The starting design was an antibody Fv modelled against Head protein.

Target: MAKKLKVVIVTPQIEKNLSWVALQGTNDIYGHKYLLTDDGKKHEIIGRATQSVEANKKKIVDLLIKGKFDYSSAELV

Starting design: VH: QVQLVQSGAEVKKPGSSVKVSCKASGGIFKRYNIHWVRQAPGQGLEWMGIIFPLDDYAYYNQRFKGRVTITADESTSTAYMELSSLRSEDTAVYYCAREAIYSESDEDHPVWGQGTLVTVSS VL: DIVMTQTPLSLSVTPGQPASISCRSSQSLLYVDGSNRLHWYLQKPGQSPQLLIYEASNRASGVPDRFSGSGSGTDFTLKISRVEAEDVGVYYCMQKLQFPRTFGQGTKLEIK

Predicted structure:
């Protein structure tokens, strides 16, 4: 069952129309292709930043997606 | 043991291209990100870009303005960096470096290749 | 891009004496997880860079305890309590907060 995760921060990469999305609540970032938001949209993951040791402890993962990301939660699908 | 082994030194003419390889051993290739960093003689370190092999996507430093292409081949555990339209200012040692996507301890610190000297001269 | 500024750019140190290197970033490197995304590297003559300090203050595996890192936000310091001959090389700070990754200019450490 997909779990709704909290968006902690979104960092835009404006010149490339990309967003870094920090999700809290999991360290499991392998095998998923999308962020699913409450409006039913799927946002393709195109990059996964190396976590710091502190982020790993707090279960924060950093995911790169195309476009803007104006959501407070998402599911990994 | 984790190792990154790069291709040998190259001498190139201005206007040509160079493609440097970086073969990774150890670990699951897609669980790591690979960076490219260069260092001109007597100068500091300059980040060129990154490939995310799990997502098959590369992100580049805008300073290179589309002259750099970074790719990966999972079947050979090898990353490549190609720099086109070479100038004398591109003379440098080119390094690859590998970082785990998931890090539990300082034991997962980045590993660097030995470097590849590319000399651009007429 | 985050600009990283190191001072001094060169140090000449008598063995056994302390050394201190400053790194300043053009914006805070503090991330939402509470870590400072600042790393220190040493490049010994003829070698690839090697990690010394990660997340501002943590020594990487195998790094002697005479190396210590401190600082937060925009101001960071690397200290060597007693310089040894094997410490010769160029020290770089690097920010790992955003792309592009950026390095300081380097600080060359020599033995006097």
């Amino acid at each position: 069952m997909a779990k709704k995760l909290k968006v902690v921060i979104v960092t835009p990469q404006i010149e490339k129309n990309l967003s870094w999305v920090a999700l809290q609540g999991t360290n499991d970032i392998y095998g998923h292709k999308y962020l699913l938001t409450d409006d039913g949209k799927k946002h393709e993951i195109i990059g996964r930043a190396t976590q710091s040791v502190e982020a790993n402890k707090k279960k924060i993962v950093d995911l790169l997606i195309k476009g803007k990301f104006d959501y407070s939660s998402a599911e990994l699908v | 043991q984790v190792q990154l082994v790069q291709s040998g030194a190259e001498v190139k003419k201005p206007g040509s291209s160079v493609k440097v390889s970086c073969k990774a051993s150890g670990g699951i290739f897609k669980r790591y990100n690979i960076h490219w960093v260069r260092q001109a003689p007597g100068q500091g370190l300059e980040w060129m870009g990154i490939i995310f092999p799990l997502d098959d996507y590369a992100y580049y430093n805008q300073r290179f303005k589309g002259r750099v292409t970074i790719t990966a081949d999972e079947s050979t555990s090898t990353a490549y960096m190609e720099l086109s339209s070479l100038r004398s200012e591109d003379t440098a040692v080119y390094y690859c470096a590998r970082e785990a996507i998931y890090s539990e301890s300082d034991e997962d610190h980045p590993v660097w290749g030995q470097g590849t000297l590319v000399t651009v001269s007429s | 891009d985050i600009v990283m500024t190191q001072t001094p750019l060169s140090l000449s140190v008598t063995p056994g004496q302390p050394a201190s290197i400053s790194c300043r970033s053009s914006q805070s490197l503090l991330y939402v997880d509470g870590s400072n995304r600042l790393h220190w590297y040493l490049q010994k003559p003829g070698q690839s860079p090697q990690l010394l300090i990660y997340e501002a203050s943590n020594r990487a595996s195998g790094v002697p305890d005479r190396f210590s890192g401190s600082g937060s936000g925009t101001d960071f310091t690397l200290k060597i309590s007693r310089v040894e001959a094997e410490d010769v090389g160029v020290y770089y700070c690097m920010q790992k907060l955003q792309f592009p990754r950026t390095f300081g200019q380097g600080t060359k450490l020599e033995i006097k």

Numbering is sequential along each chain. Binder residues are marked heavy or light, and all others are the target's. CDR-H2 lay against the target's Ile46 to Arg48, where heavy Asp55 formed a salt bridge with Arg48. CDR-H3 hydrogen-bonded to Thr50, Gln51 and Asn56, while the light chain met Ile9, Ser52 and the helix beginning at Val53. All structures and binding effects here were computed, not measured.

## Trial 1

Consider heavy Tyr57 to Val, heavy Ile101 to Leu and light Tyr54 to Trp. Together they hurt predicted binding. The smaller valine lost Leu64, and the leucine shifted from Ile29 to Tyr30 and Arg48. The framework tryptophan rested against Val53, but neighbouring light Glu55 lost its hydrogen bond to that residue's backbone, perhaps through crowding.

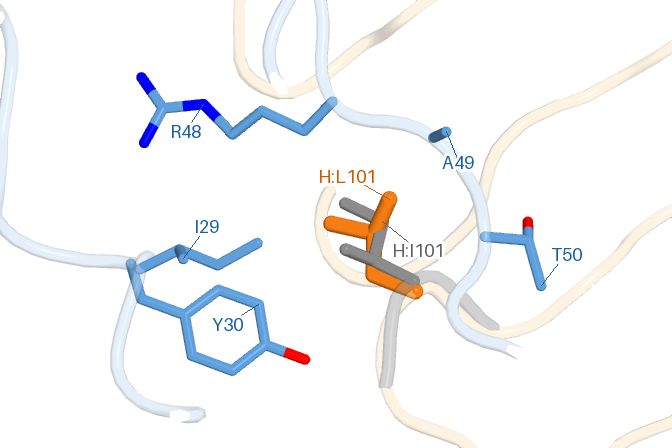
Heavy Ile101 to Leu (old side chain gray, new orange) near target Ile29, Tyr30 and Arg48 (blue). Here and below, any dashes link polar atoms that lie close in one sampled model; the text goes by what most predictions agree on, which may be fewer bonds.

## Trial 2

The mutant with heavy Phe52 to His and light Asp33 to Arg looked like a large step backward in the prediction. No reliable pose emerged. Heavy Phe52 had covered Trp20, Gly47 and Arg48, which polar histidine may do poorly, and the arginine may have brought unwelcome positive charge near Lys58.

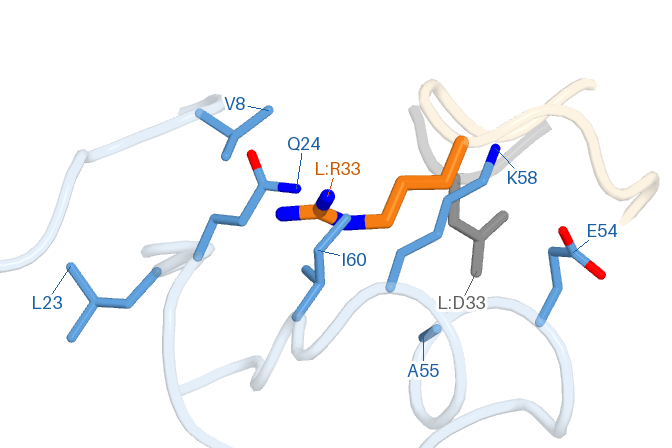
Light Asp33 to Arg, overlaid on the parent pose near target Glu54, Ala55 and Lys58.

## Trial 3

With heavy Asp55 to Tyr and light Asp33 to Lys, the predicted grip was far looser. The binder's placement was uncertain, but tyrosine could not have kept the Arg48 salt bridge, and lysine reversed a charge that had sat beside Lys58.

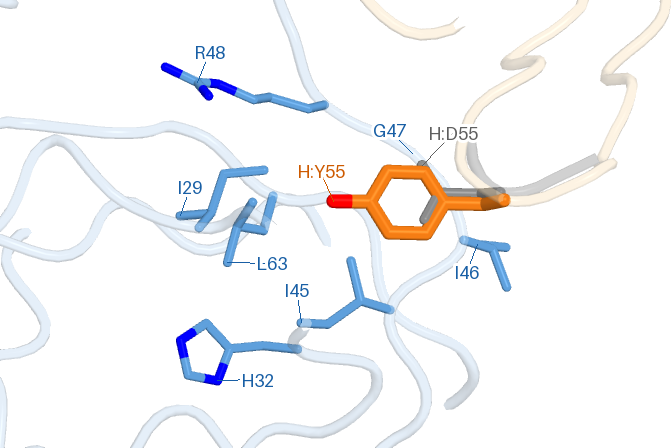
Heavy Asp55 to Tyr near target Ile46, Gly47 and Arg48.

## Trial 4

Take light Asp33 to Asn and light Ser35 to Asn, both in CDR-L1. They hurt modelled binding. The first gave up a hydrogen bond to Ser52, and the second only grazed Glu54. Light Glu55 also lost hold of Ser52 and Val53, suggesting that the disturbance spread between loops.

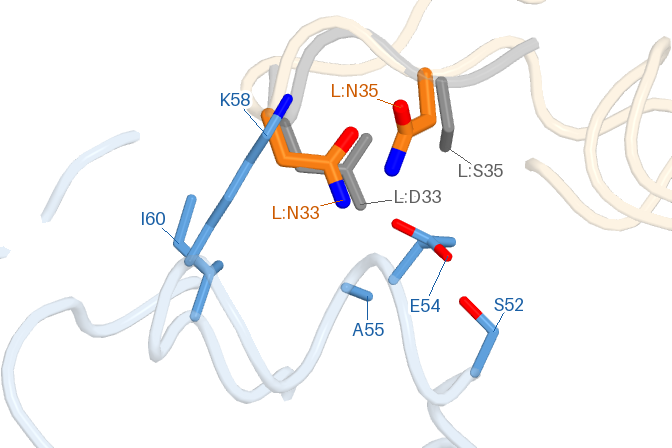
Light Asp33 and light Ser35, each to Asn, near target Ser52, Glu54 and Lys58.

## Trial 5

Heavy Arg31 to Asp, heavy Ser105 to Asp and light Phe99 to Tyr looked like a step backward in predicted binding. Heavy Asp31 scarcely reached Tyr30, where arginine had packed. The other two positions kept their contacts, with Val53 (faintly) and Trp20, but heavy Tyr102 lost its hydrogen bond to Asn56.

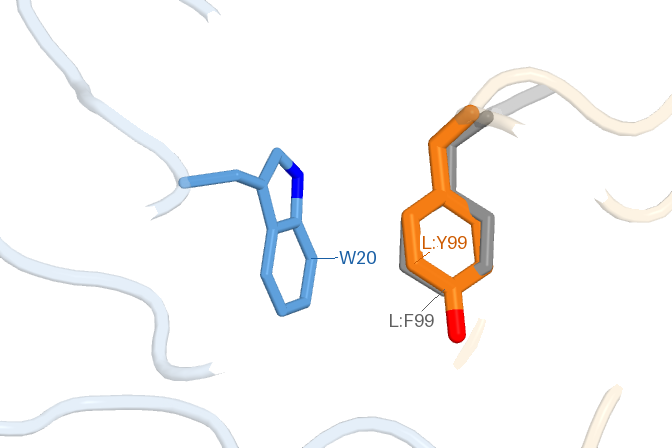
Light Phe99 to Tyr beside target Trp20.

## Trial 6

With heavy Phe52 to Gln and heavy Tyr102 to His, the computed grip was much looser. The complex could not be modelled with confidence. Both original rings had packed broadly, the tyrosine against Asn27, Tyr30, Gln51 and Asn56, so smaller, more polar replacements plausibly buried less surface.

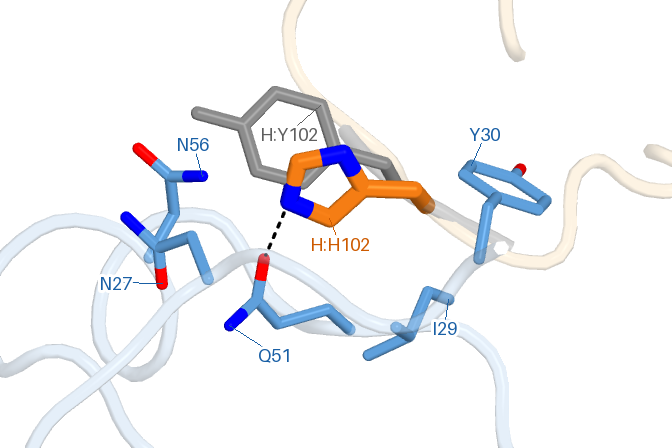
Heavy Tyr102 to His near target Asn27, Tyr30, Gln51 and Asn56.

## Trial 7

Consider heavy Ala100 to Pro and light Asp33 to Ala. They helped predicted binding, and both entered the parent sequence. Heavy Pro100 and heavy Ile101 gained backbone-to-backbone hydrogen bonds with Thr50, while the latter released Gln51. Proline restricts backbone motion and may have steadied CDR-H3 for this pairing. The alanine surrendered aspartate's bond to Ser52 and only brushed Lys58. Neither substitution was tested alone.

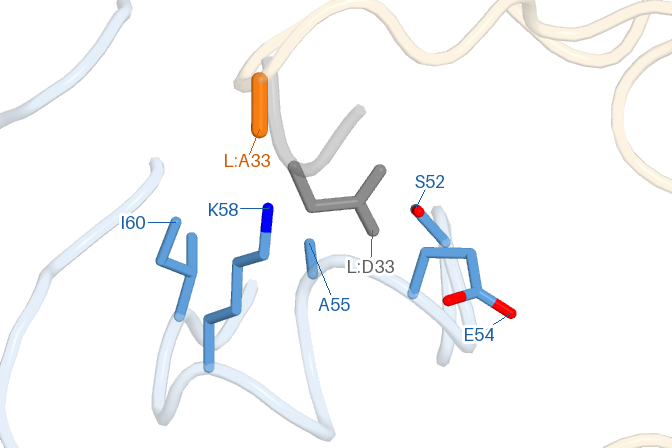
Light Asp33 to Ala near target Ser52, Glu54 and Lys58.

## Trial 8

Heavy Arg31 to Asp with light Phe99 to Tyr looked like a wash in the prediction, and neither was kept. The aspartate added a hydrogen bond to Tyr30, and the tyrosine added packing against Gln13. CDR-H3 lost some of its bonds to Thr50, possibly cancelling those gains.

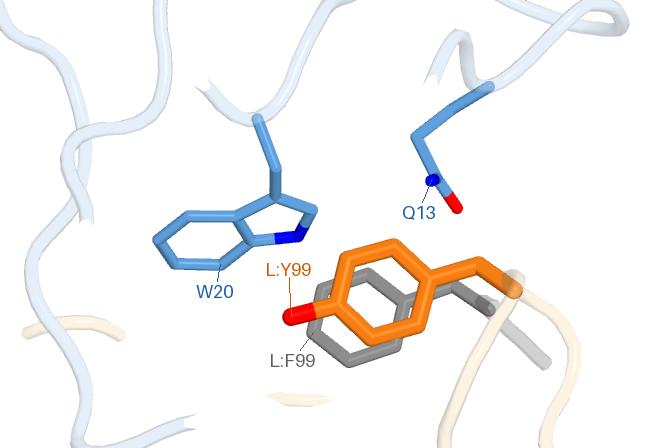
Light Phe99 to Tyr beside target Gln13 and Trp20.

## Trial 9

After heavy Arg31 to Thr and heavy Asp55 to Phe, the modelled grip was far looser. Threonine let go of Tyr30. Phenylalanine lay along Ile45 to Gly47 but lost both the salt bridge and the backbone hydrogen bond with Arg48. Hydrophobic contact was apparently a poor exchange.

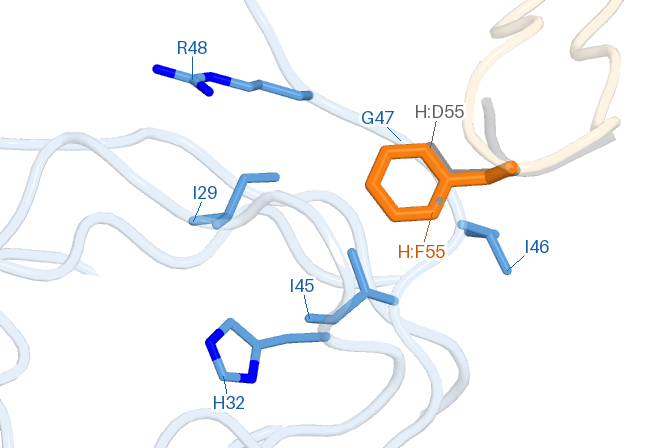
Heavy Asp55 to Phe beside target Ile45 through Arg48.

## Trial 10

Take heavy Asp55 to Thr and heavy Ser105 to Thr. They hurt predicted binding badly. Heavy Thr55 hydrogen-bonded to the Ile46 backbone but abandoned Arg48, while heavy Thr105 merely skimmed Val53, as serine had. Since threonine is small, this pointed toward lost charge more than added bulk.

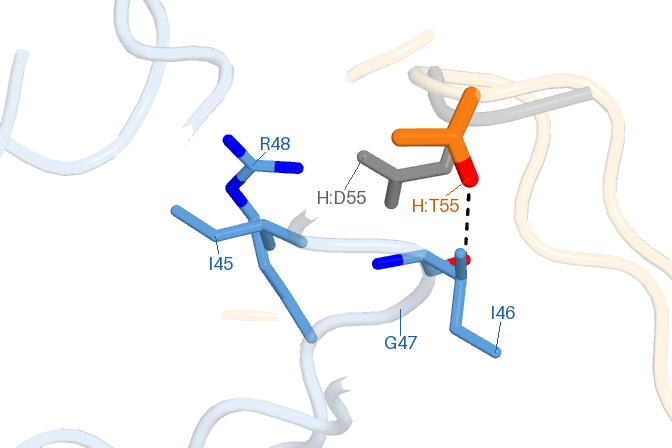
Heavy Asp55 to Thr beside target Ile46 and Arg48.

## Trial 11

The mutant with heavy Asn33 to Asp and light Arg37 to Tyr looked like a step backward in the model. In CDR-H1, aspartate lost the hydrogen bond to the Arg48 backbone, perhaps because it lacks asparagine's donor group. In CDR-L1, tyrosine failed to replace arginine's hydrogen bonds to Gln51.

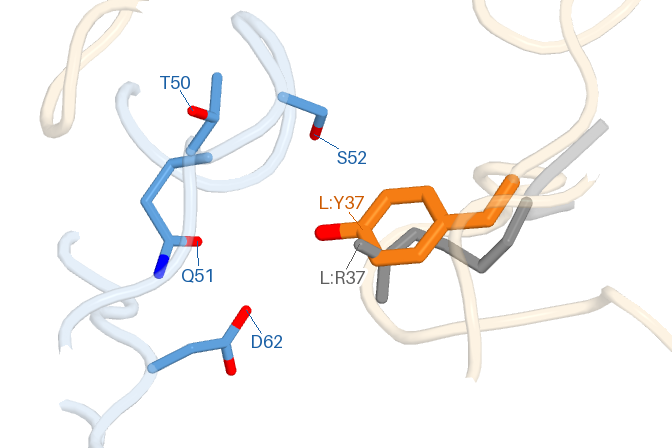
Light Arg37 to Tyr near target Gln51, Ser52 and Asp62.

## Trial 12

With light Ala33 to Gln and light Glu55 to Lys, the expected grip was much looser. Glutamine, like alanine, hardly met Lys58. The lysine, in CDR-L2, gained a salt bridge with Glu54 but lost hydrogen bonds to Ser52 and the Val53 backbone. Those bonds may have mattered more than complementary charge.

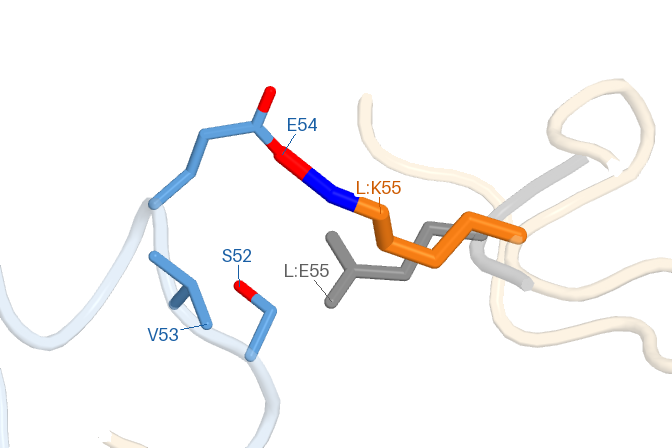
Light Glu55 to Lys beside target Ser52, Val53 and Glu54.

## Trial 13

Consider heavy Pro53 to Val and light Phe99 to Leu. They helped computed binding and joined the parent sequence. Neither residue at heavy position 53 held the target steadily. The leucine, in CDR-L3, kept the backbone bond to Gln13 but lost Trp20. Elsewhere, heavy Ile101 gained packing against Ile29 and light Tyr31 against Asp62, though the contacts gave no clear explanation.

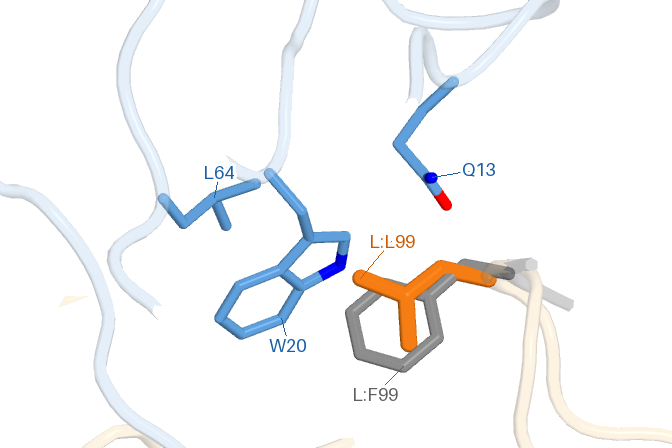
Light Phe99 to Leu near target Gln13, Trp20 and Leu64.

## Trial 14

Heavy Ser103 to Trp with light Asn58 to Tyr looked like a step backward in predicted affinity. Tryptophan added packing against Thr50 and Val53, and tyrosine against Glu54. However, heavy positions 101 to 103 lost backbone hydrogen bonds to Thr50, suggesting that the extra bulk displaced CDR-H3.

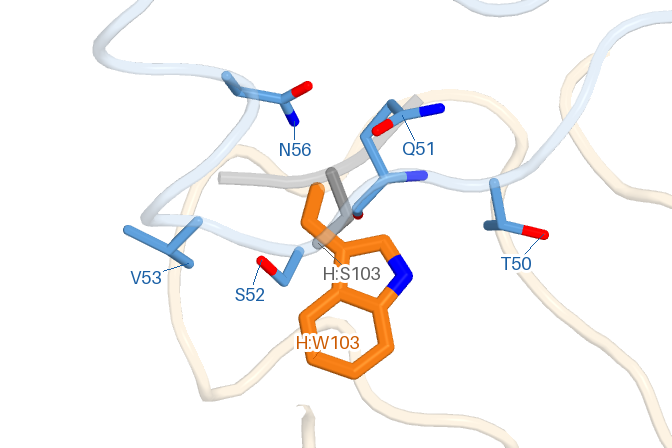
Heavy Ser103 to Trp near target Thr50, Val53 and Asn56.

## Trial 15

With heavy Asp55 to Trp and light Glu55 to His, the predicted grip was far looser. Tryptophan spread across Ile29 and Ile45 to Arg48 without aspartate's salt bridge or hydrogen bond. Histidine lost glutamate's hydrogen bonds along Ser52 to Glu54. Two likely polar anchors had gone at once.

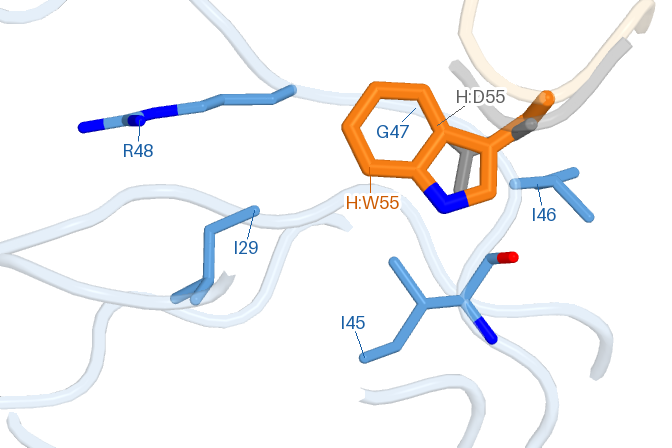
Heavy Asp55 to Trp near target Ile29, Ile46 and Arg48.

## Trial 16

Take light Ser35 to Thr, light Arg37 to Leu and light Lys96 to Thr. They helped predicted binding and were carried forward. Light Thr35 traded a Ser52 hydrogen bond for packing against Glu54. Light Leu37 still lay against Gln51 and Ser52 without arginine's hydrogen bonds, and light Thr96 lost lysine's bond to the Thr50 backbone. These losses did not explain the gain, but burying less positive charge may have lowered the cost of shedding water.

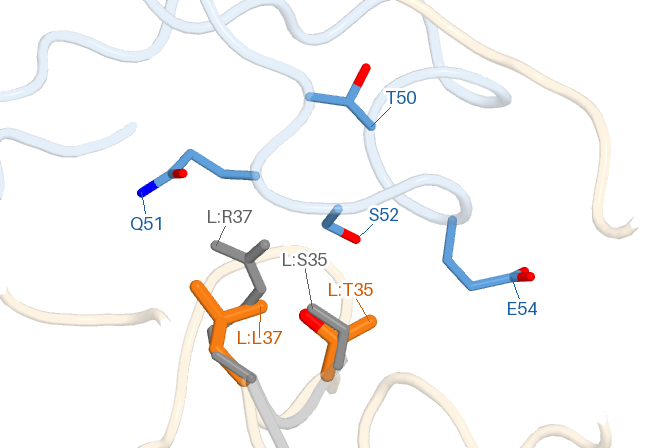
Light Arg37 to Leu and light Ser35 to Thr near target Gln51, Ser52 and Glu54.

## The resulting design

The best design came from trial 16 and was predicted to bind far better than the start: VH: QVQLVQSGAEVKKPGSSVKVSCKASGGIFKRYNIHWVRQAPGQGLEWMGIIFVLDDYAYYNQRFKGRVTITADESTSTAYMELSSLRSEDTAVYYCAREPIYSESDEDHPVWGQGTLVTVSS VL: DIVMTQTPLSLSVTPGQPASISCRSSQSLLYVAGTNLLHWYLQKPGQSPQLLIYEASNRASGVPDRFSGSGSGTDFTLKISRVEAEDVGVYYCMQTLQLPRTFGQGTKLEIK

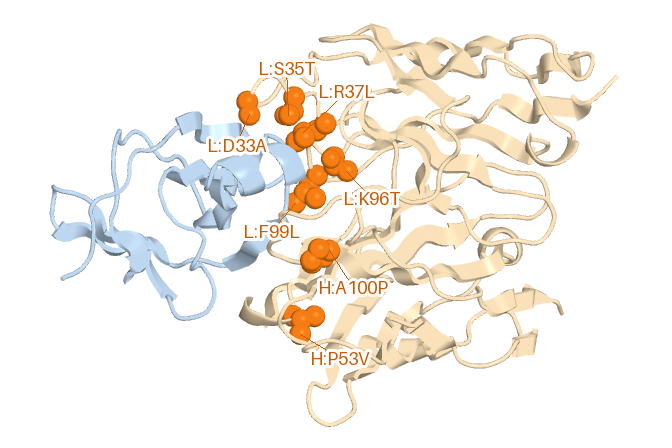
The final complex, with the target pale blue, the binder pale orange and substituted side chains as orange spheres.

The predictions favored a binder that followed the target from Ile46 to Asn56. Heavy Asp55 supplied a carboxylate for Arg48, heavy Asn33 bonded to that residue's backbone, and light Glu55 held Ser52 and Val53. Between them, CDR-H3, with proline at heavy 100 and a small serine at heavy 103, paired its backbone with Thr50. Aromatic heavy Phe52 and heavy Tyr102 provided flanking packing.

Compact, uncharged residues were favored at light 33, 35, 37, 96 and 99, along with valine at heavy 53, although all were tested only in combinations. The predictions argued against replacing either acidic anchor, placing positive charge at light 33, or adding bulky rings at the expense of backbone hydrogen bonds.